# Reading a nanobody interface on bacterioferritin

The target is bacterioferritin, a bacterial iron-storage protein: MRGNEAIIAYLNRYLAFELTGIKQYLLHSRSAADQGFSRLAEVQLEYSREEATHAARIMDRILFLEGVPTLVDMHPVELGQDALQQLGHDQRLVTEAIALLREGIAACEQVADFVSRDFLREMLDDEERHSHWIATQLDLAAKIGRQNYLQSQV

The starting binder is a nanobody: EVQLVESGGGLVQPGGSLRLSCAASGRIFSIFILAWFRQAPGQEREFVAGITWRSDGSLYADSVRGRFTNSRDNSKNTLYLQMNSLRAEDTAVYYCAAIFPRRESGLEFLLYDTYWGQGTLVTVSS

Predicted complex (target, then binder):
Amino acid sequence: MRGNEAIIAYLNRYLAFELTGIKQYLLHSRSAADQGFSRLAEVQLEYSREEATHAARIMDRILFLEGVPTLVDMHPVELGQDALQQLGHDQRLVTEAIALLREGIAACEQVADFVSRDFLREMLDDEERHSHWIATQLDLAAKIGRQNYLQSQV
Amino acid sequence: EVQLVESGGGLVQPGGSLRLSCAASGRIFSIFILAWFRQAPGQEREFVAGITWRSDGSLYADSVRGRFTNSRDNSKNTLYLQMNSLRAEDTAVYYCAAIFPRRESGLEFLLYDTYWGQGTLVTVSS
Repeated sequence: MRGNEAIIAYLNRYLAFELTGIKQYLLHSRSAADQGFSRLAEVQLEYSREEATHAARIMDRILFLEGVPTLVDMHPVELGQDALQQLGHDQRLVTEAIALLREGIAACEQVADFVSRDFLREMLDDEERHSHWIATQLDLAAKIGRQNYLQSQV
Repeated sequence: EVQLVESGGGLVQPGGSLRLSCAASGRIFSIFILAWFRQAPGQEREFVAGITWRSDGSLYADSVRGRFTNSRDNSKNTLYLQMNSLRAEDTAVYYCAAIFPRRESGLEFLLYDTYWGQGTLVTVSS
């Protein structure tokens, strides 16, 4: 199916964020596991896997629209010094992804690409849940202190 | 849901000791952290000490580390706080708090709910 060029270009822009998230959340998962924070590591691994599912769906949509997925414009991965700094970096990435998803949903609406709009809305729900989880961790750390929060994650 | 019954507050001189008790009942299996917070007049509630319920890990604020000690009695589902070497700045209402994970999706720990006891007053004064 020949797709709208602007939508294909958008999907490729968002794909770069998804590929960045896969790598960043995986790295932070393994860093947390290495430090013994197994609760934190398990959740971050699940978010990396969720991003992989999103990336595959975006690639499938681009191909269905007769576009070509691009992998050359990935964003740099940021490794924080400790697990709380890493959560802060993840919150920044998720916040940018939410903004880009809202832009894409509006663009798909304008050209009546309702299948792509629905796709992006489902991903927006997932990103909003991820943002909530990060905020909850940072809030708990503020309430009980950094070292106590990290100890609660063993 | 969960009920938290605090006891053990009172008046004590500087350098003295008190033991606080928090008896938990009801939905205790889901507790992530059972903790003590305190609030002095005009201040925000601050974390004092607590225990991770499943792993039995003790948590302490820096201001009380070495002076206050957690313990628990599993047969009574009670968290104790032994407060030694009390100082005037320890004067506050002490609240027991149960921190629960909140499930909103397929992930287990998306948010936390905190349930509070009624508080017990500790006064450290000569």

The site is helical. It includes a partly charged stretch of the target from Arg39 to Tyr47, a stretch from Arg129 to Ile144 with aromatic and aliphatic surfaces, and a polar end from Asn148 to Gln153. Numbering is sequential along each chain and follows no antibody scheme.

All structures and binding effects here come from prediction, not measurement. Every mutation is in the binder, and the starting design is our first running best.

## Isoleucine 33 to glutamine, glycine 57 to leucine

Ile33 in CDR1 grazes target Ile144 and Ser152, while Gly57 in CDR2 just reaches target Gln151. For the binder carrying both mutations, predicted association is disfavored relative to the running best. No reliable pose emerges, and such light contacts do little to explain the loss.

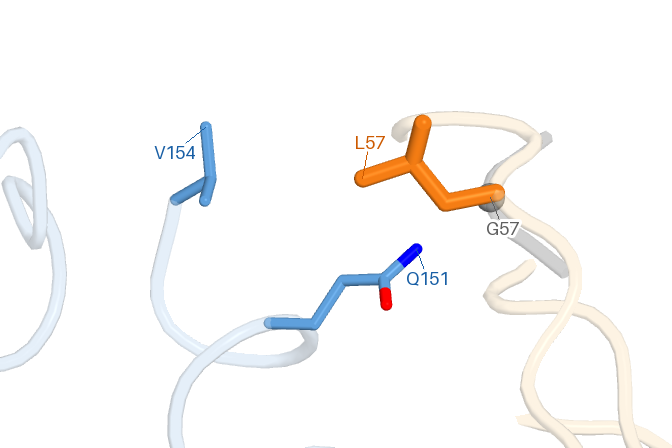
Glycine 57 to leucine, overlaid on the earlier pose near target Gln151 and Val154, with the old side chain gray, the new orange and the target blue. Only one of the repeated predictions is pictured each time, with dashes for its possible hydrogen bonds; the discussion ignores those that don't recur across predictions.

## Glutamate 104 to asparagine, leucine 107 to lysine

In CDR3, Glu104 has no steady partner and Leu107 lies against target Glu46 and Tyr47. Honestly, this mutant looks like a wash in the prediction. Asn104 meets target Arg129, and Lys107 forms a salt bridge with target Glu50. The charge pair may only repay the lost packing, and the starting design stays.

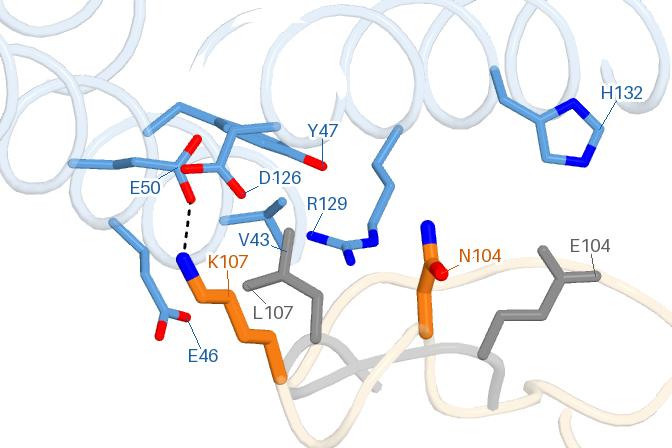
Lys107 and Asn104 replacing leucine and glutamate, near target Glu46, Tyr47, Glu50 and Arg129.

## Serine 58 to tyrosine, leucine 59 to aspartate, glutamate 104 to aspartate, tyrosine 112 to phenylalanine

Ser58 makes a backbone hydrogen bond to target Gln151, and Leu59 covers target Asn148 and Gln151. Glu104 is unengaged, while Tyr112 in CDR3 rests on target Thr136 and Leu140. If the binder undergoes these mutations, its complex is expected to form less readily. Its placement is uncertain, and we cannot separate the four effects.

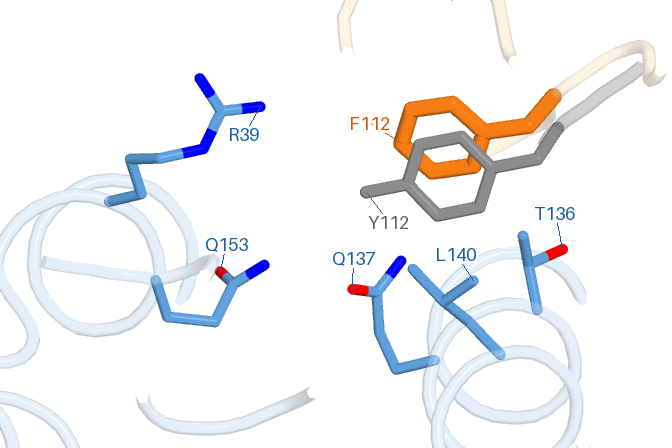
Tyrosine 112 to phenylalanine, overlaid on the earlier pose near target Thr136, Gln137 and Leu140.

## Leucine 59 to serine, phenylalanine 109 to asparagine, leucine 110 to valine, leucine 111 to serine

Leu59 sits on target Asn148 and Gln151. In CDR3, Phe109, Leu110 and Leu111 meet target Arg39, Trp133 and His132, respectively. Predicted association is strongly disfavored, with no dependable pose. Shrinking four hydrophobic side chains at once probably removes too much buried surface.

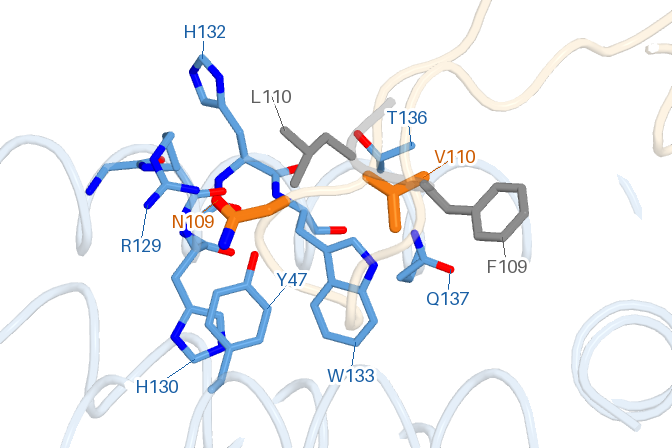
Val110 and Asn109 replacing leucine and phenylalanine, overlaid on the earlier pose near target His132 and Trp133.

## Leucine 107 to histidine, leucine 110 to glutamine, leucine 111 to asparagine, tyrosine 112 to asparagine

These residues span the target from Glu46 and Tyr47 across Trp133 and His132 to Thr136 and Leu140. This mutant looks like a large step backward in the model, which cannot place it securely. Three amides may be poor substitutes for the loop's greasy face.

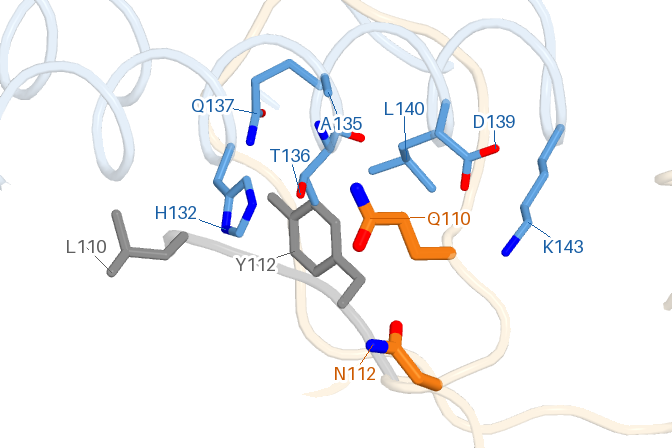
Asn112 and Gln110 replacing tyrosine and leucine, overlaid on the earlier pose near target His132, Thr136 and Leu140.

## Threonine 52 to valine, leucine 59 to asparagine

In CDR2, Thr52 touches target Ser152 and Leu59 touches target Asn148 and Gln151. With both mutations, the complex is expected to form far less readily, and no convincing pose appears. Valine keeps threonine's shape, so losing leucine's nonpolar surface is the likelier cause.

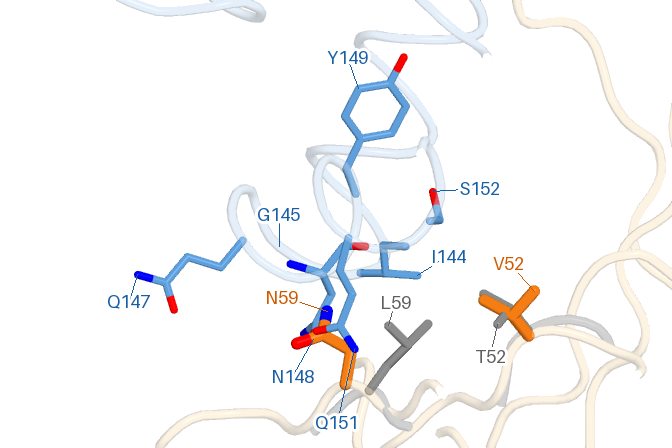
Asn59 and Val52 replacing leucine and threonine, overlaid on the earlier pose near target Asn148, Gln151 and Ser152.

## Serine 105 to leucine, leucine 107 to serine, leucine 111 to histidine, threonine 114 to valine

Within CDR3, Ser105 hydrogen-bonds to target Arg129, Leu107 meets target Glu46 and Tyr47, and Leu111 meets target His132. Thr114 has no lasting contact. For this binder, computed association is disfavored and the pose is unresolved. Three contacts are disturbed together, so none can be singled out.

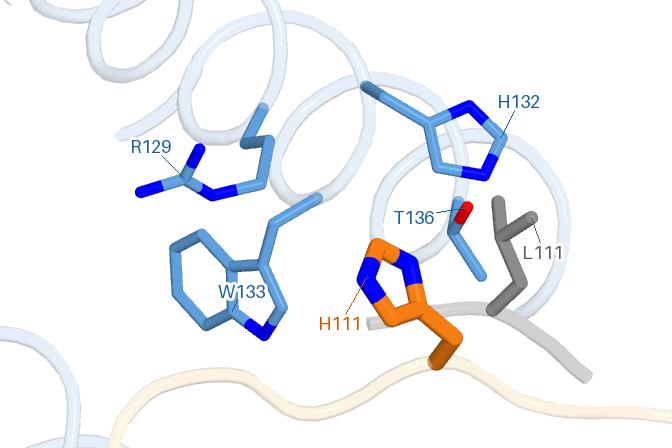
Leucine 111 to histidine, near target Arg129, His132, Trp133 and Thr136.

## Isoleucine 33 to leucine, leucine 111 to asparagine

Ile33 brushes target Ile144 and Ser152, and Leu111 leans on target His132. Honestly, the mutant looks like a predicted step backward. There is no trustworthy pose, but asparagine plausibly covers the histidine ring less well, and the altered branching at 33 may also matter.

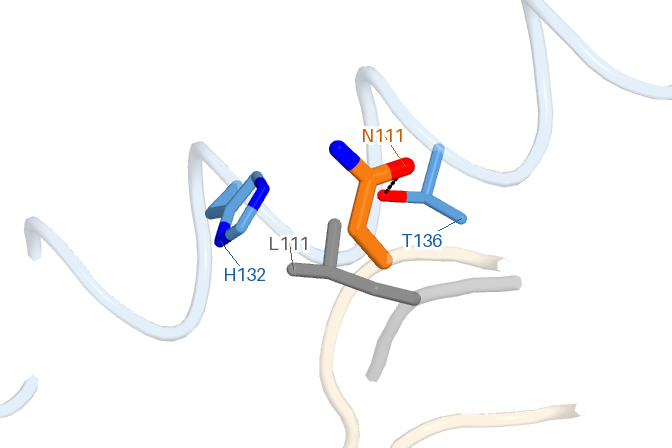
Leucine 111 to asparagine, near target His132 and Thr136.

## Isoleucine 33 to serine, phenylalanine 109 to tyrosine

Ile33 lies at the edge of target Ile144 and Ser152, while Phe109 rests against target Arg39. After these mutations, the modelled complex forms much less readily and has no settled geometry. Ile33 may support the binder's own loops, although the added hydroxyl at 109 could also be responsible.

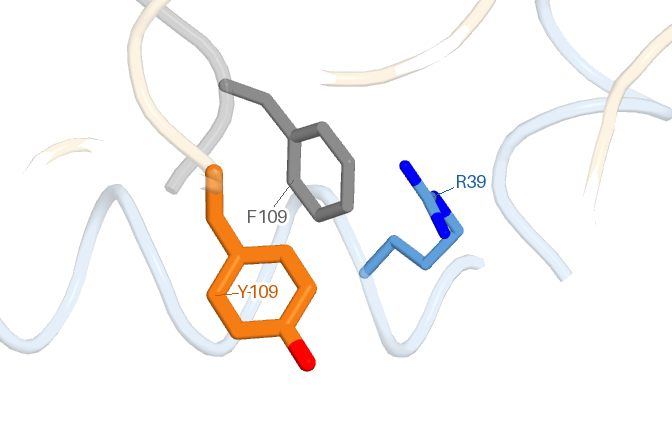
Phenylalanine 109 to tyrosine, overlaid on the earlier pose near target Arg39.

## Phenylalanine 32 to leucine, glutamate 104 to arginine

Phe32 in CDR1 contacts target Arg39 and Ser152, whereas Glu104 has no regular partner. Predicted association is heavily disfavored, and the binder finds no clear pose. Losing the ring may cost packing, and Arg104 might be repelled by target Arg129.

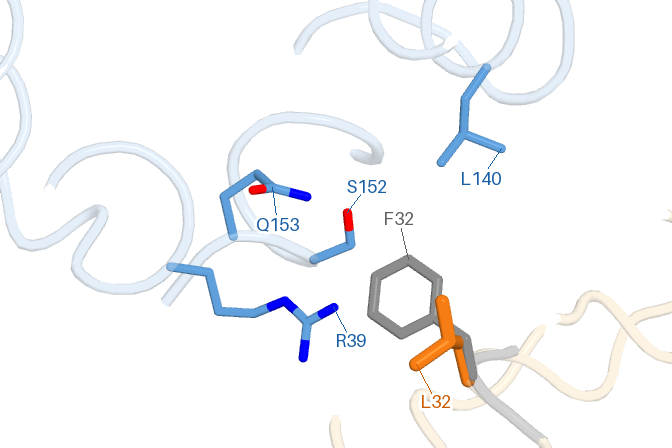
Phenylalanine 32 to leucine, overlaid on the earlier pose near target Arg39 and Ser152.

## Phenylalanine 32 to histidine, serine 105 to proline, phenylalanine 109 to aspartate, leucine 110 to tyrosine

Both phenylalanines touch target Arg39, Ser105 bonds to target Arg129, and Leu110 lies on target Trp133. This mutant looks like a step backward in the calculation, without a credible pose. Proline may constrain the loop and aspartate removes a large nonpolar surface, but neither effect is isolated.

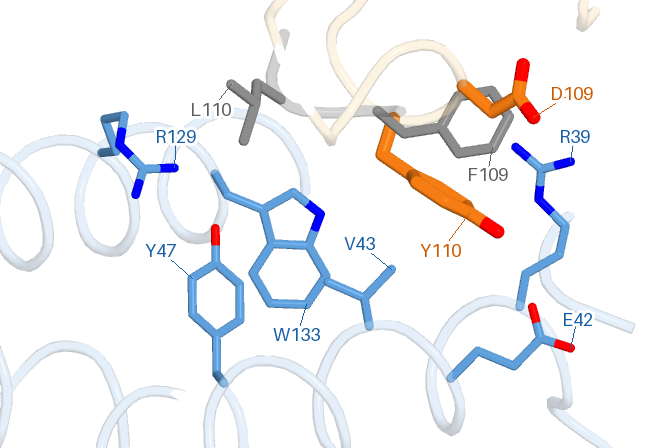
Tyr110 and Asp109 replacing leucine and phenylalanine, overlaid on the earlier pose near target Arg39, Glu42 and Trp133.

## Leucine 59 to aspartate, leucine 107 to phenylalanine

Leu59 covers target Asn148 and Gln151, and Leu107 covers target Glu46 and Tyr47. If both change, the complex is predicted to form far less readily. No firm pose results. Every mutant with a small polar residue at 59 has lost ground, suggesting a need for nonpolar bulk, and the starting design still stands.

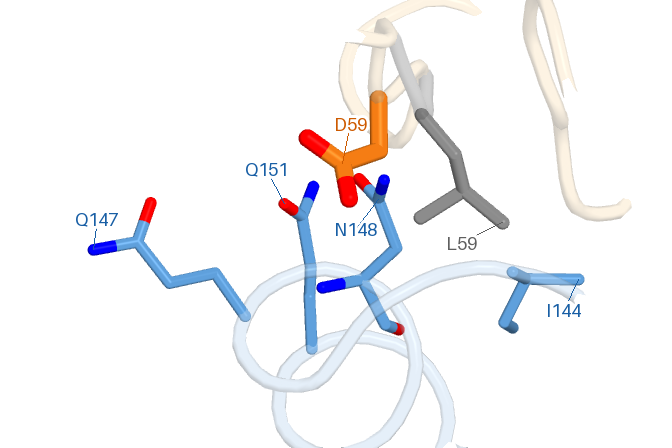
Leucine 59 to aspartate, overlaid on the earlier pose near target Ile144, Asn148 and Gln151.

## Proline 101 to glutamate, leucine 107 to isoleucine

Pro101 in CDR3 makes no steady contact, while Leu107 sits against target Glu46 and Tyr47. For the binder carrying this pair, predicted association is strongly favored over the running best.

Glu101 forms a salt bridge with target Arg39, and Ile107 keeps both of leucine's partners while adding target Glu50. The loop also rearranges: Phe109 takes over target Trp133 from Leu110, Ser105 leaves target Arg129, and Glu108 approaches the like charge of target Glu46. The salt bridge is an attractive explanation, but removing proline or changing the branching at 107 could contribute. Both mutations are carried forward.

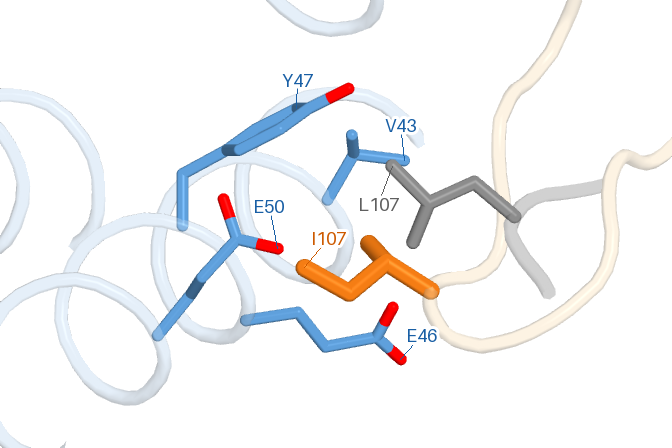
Leucine 107 to isoleucine, near target Val43, Glu46, Tyr47 and Glu50.

## Phenylalanine 32 to histidine, isoleucine 107 to tyrosine

Phe32 touches target Arg39 and Ser152, and Ile107 touches target Glu46, Tyr47 and Glu50. Honestly, the modelled mutant looks like a wash. His32 keeps only Ser152, and Tyr107 merely skims target Glu50, Asp126 and Arg129. Binder Ile99 gains target Leu140, while Leu111 and Tyr112 lose target Thr136. These shifts may offset one another, and neither mutation is kept.

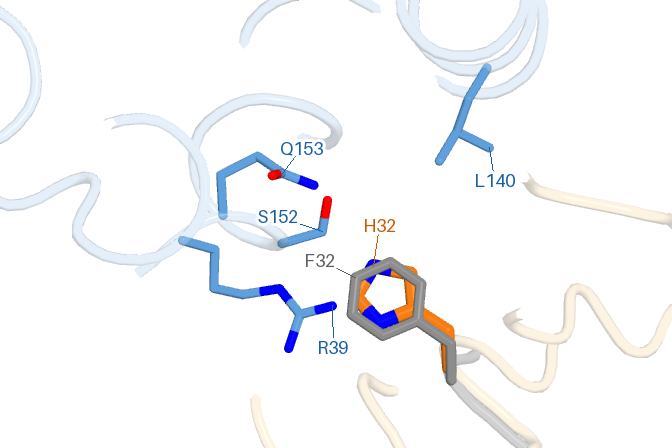
Phenylalanine 32 to histidine, near target Arg39, Leu140 and Ser152.

## Phenylalanine 32 to histidine, isoleucine 33 to alanine

Phe32 meets target Arg39 and Ser152, and Ile33 lightly touches target Ile144 and Ser152. With these mutations, the complex is expected to form much less readily, and the pose becomes uncertain. His32 was tolerated in the previous mutant, so suspicion falls on Ala33. Ile33 may matter more than its slight contacts suggest.

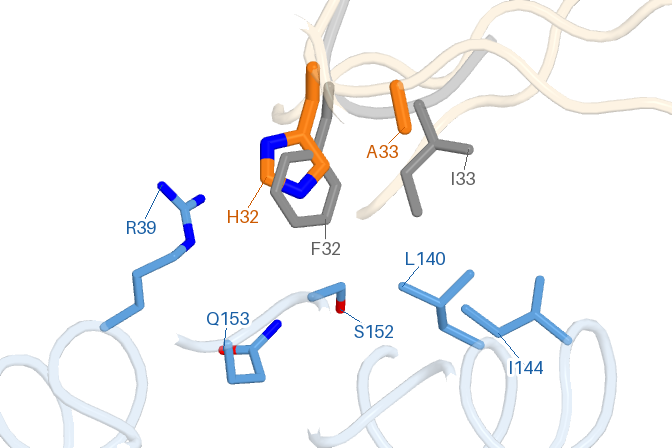
His32 and Ala33 replacing phenylalanine and isoleucine, overlaid on the earlier pose near target Arg39, Ile144 and Ser152.

## Leucine 59 to tyrosine, leucine 111 to alanine

Leu59 rests on target Asn148 and Gln151, and Leu111 now spans target His132 and Thr136. Computed association is disfavored relative to the running best. Tyr59 retains both partners, but Ala111 reaches only Thr136, and binder Thr52 loses target Ser152. Uncovering His132 is a plausible cost, and the running best stays.

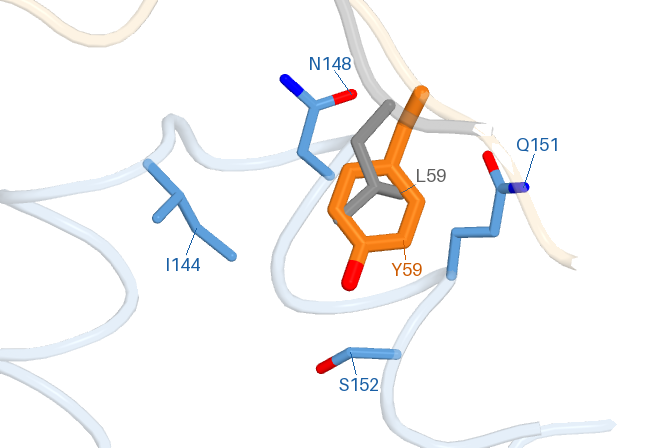
Leucine 59 to tyrosine, near target Asn148, Gln151 and Ser152.

## Isoleucine 107 to histidine, leucine 110 to tyrosine, leucine 111 to tyrosine, threonine 114 to tyrosine

Ile107 contacts target Glu46, Tyr47 and Glu50, and Leu110 has a backbone hydrogen bond to target Gln137. Leu111 covers target His132 and Thr136, while Thr114 grazes target Lys143. This mutant looks like an improvement in the prediction.

His107 hydrogen-bonds to target Glu46. Tyr110 lies against target Arg39, Val43 and Gln137, with a hydrogen bond to Gln153 and backbone bonds to Trp133 and Gln137. Tyr111 adds target Trp133 to leucine's partners. Tyr114 bonds to target Asp139 and the Leu140 backbone, and rests on Leu140 and Lys143. Elsewhere, binder Glu104 pairs with target Arg129, and Glu108 moves from target Glu46 to Glu42.

Tyrosine probably suits this mixed surface because it offers both a ring and a hydroxyl. His107 and Tyr110 each appeared in a losing mutant earlier, so context matters and the credit belongs to the set. All four are carried forward.

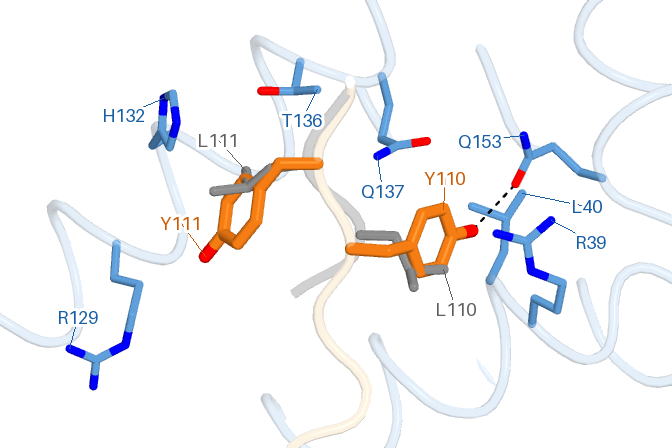
Leucines 110 and 111 to tyrosine, near target Arg39, His132, Thr136, Gln137 and Gln153.

## Serine 30 to asparagine, threonine 52 to valine

Ser30 in CDR1 has no stable partner, and Thr52 touches target Ser152. If the binder undergoes both mutations, its complex is predicted to form more readily. Asn30 remains unengaged and Val52 keeps the same partner, so the contacts do not explain the gain. Both are kept, and Val52's acceptance here supports our suspicion of Asn59 in the earlier pairing.

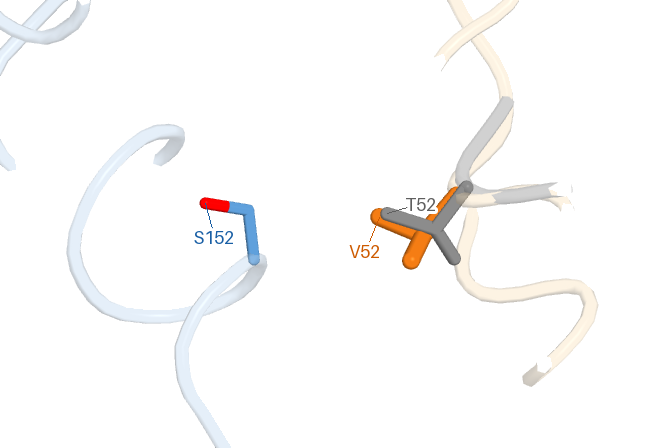
Threonine 52 to valine, beside target Ser152.

## The resulting design

This last mutant is the overall best: EVQLVESGGGLVQPGGSLRLSCAASGRIFNIFILAWFRQAPGQEREFVAGIVWRSDGSLYADSVRGRFTNSRDNSKNTLYLQMNSLRAEDTAVYYCAAIFERRESGHEFYYYDYYWGQGTLVTVSS

It carries Asn30, Val52, Glu101, His107, Tyr110, Tyr111 and Tyr114. Its predicted binding is far better than that of the starting design, and its interface is modelled with confidence.

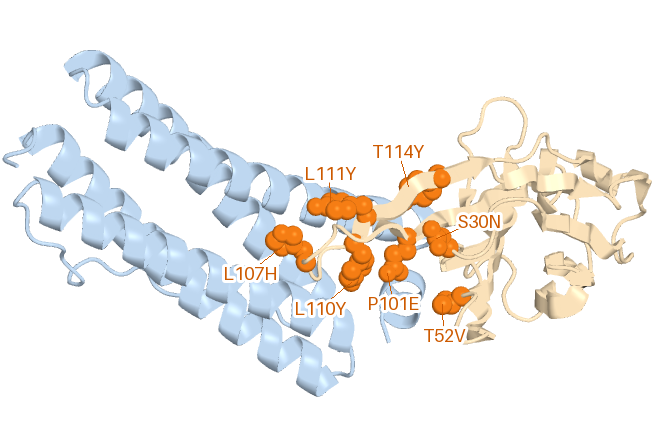
The whole final complex, with the target pale blue, the binder pale orange and side chains that differ from the start as orange spheres.

## What this target wants from a binder

The predictions favor a CDR3 that combines broad packing with hydrogen bonds. Tyrosines at binder positions 110, 111, 112 and 114 cover the target from His132 to Lys143, and Phe109 settles on target Glu46 and Tyr47. Glutamate at 101 complements target Arg39. Position 107 is more permissive, with histidine supplying a hydrogen bond to target Glu46.

Outside CDR3, the models favor keeping Leu59 against target Asn148 and Gln151, flanked by the backbone hydrogen bonds of Ser58 and Tyr60. Phe32 and Val52 meet target Ser152, while framework Phe37 and Phe47 meet target Lys143 and Ile144.

The predictions argue against small polar residues at 59, shrinking 111, stripping bulk from 109 to 112, and replacing Ile33, although each lesson rests on combined mutations. Like charges remain, with binder Arg54 and Arg103 near target Arg39 and binder Glu108 near target Glu42, and whether relieving them would help is untested.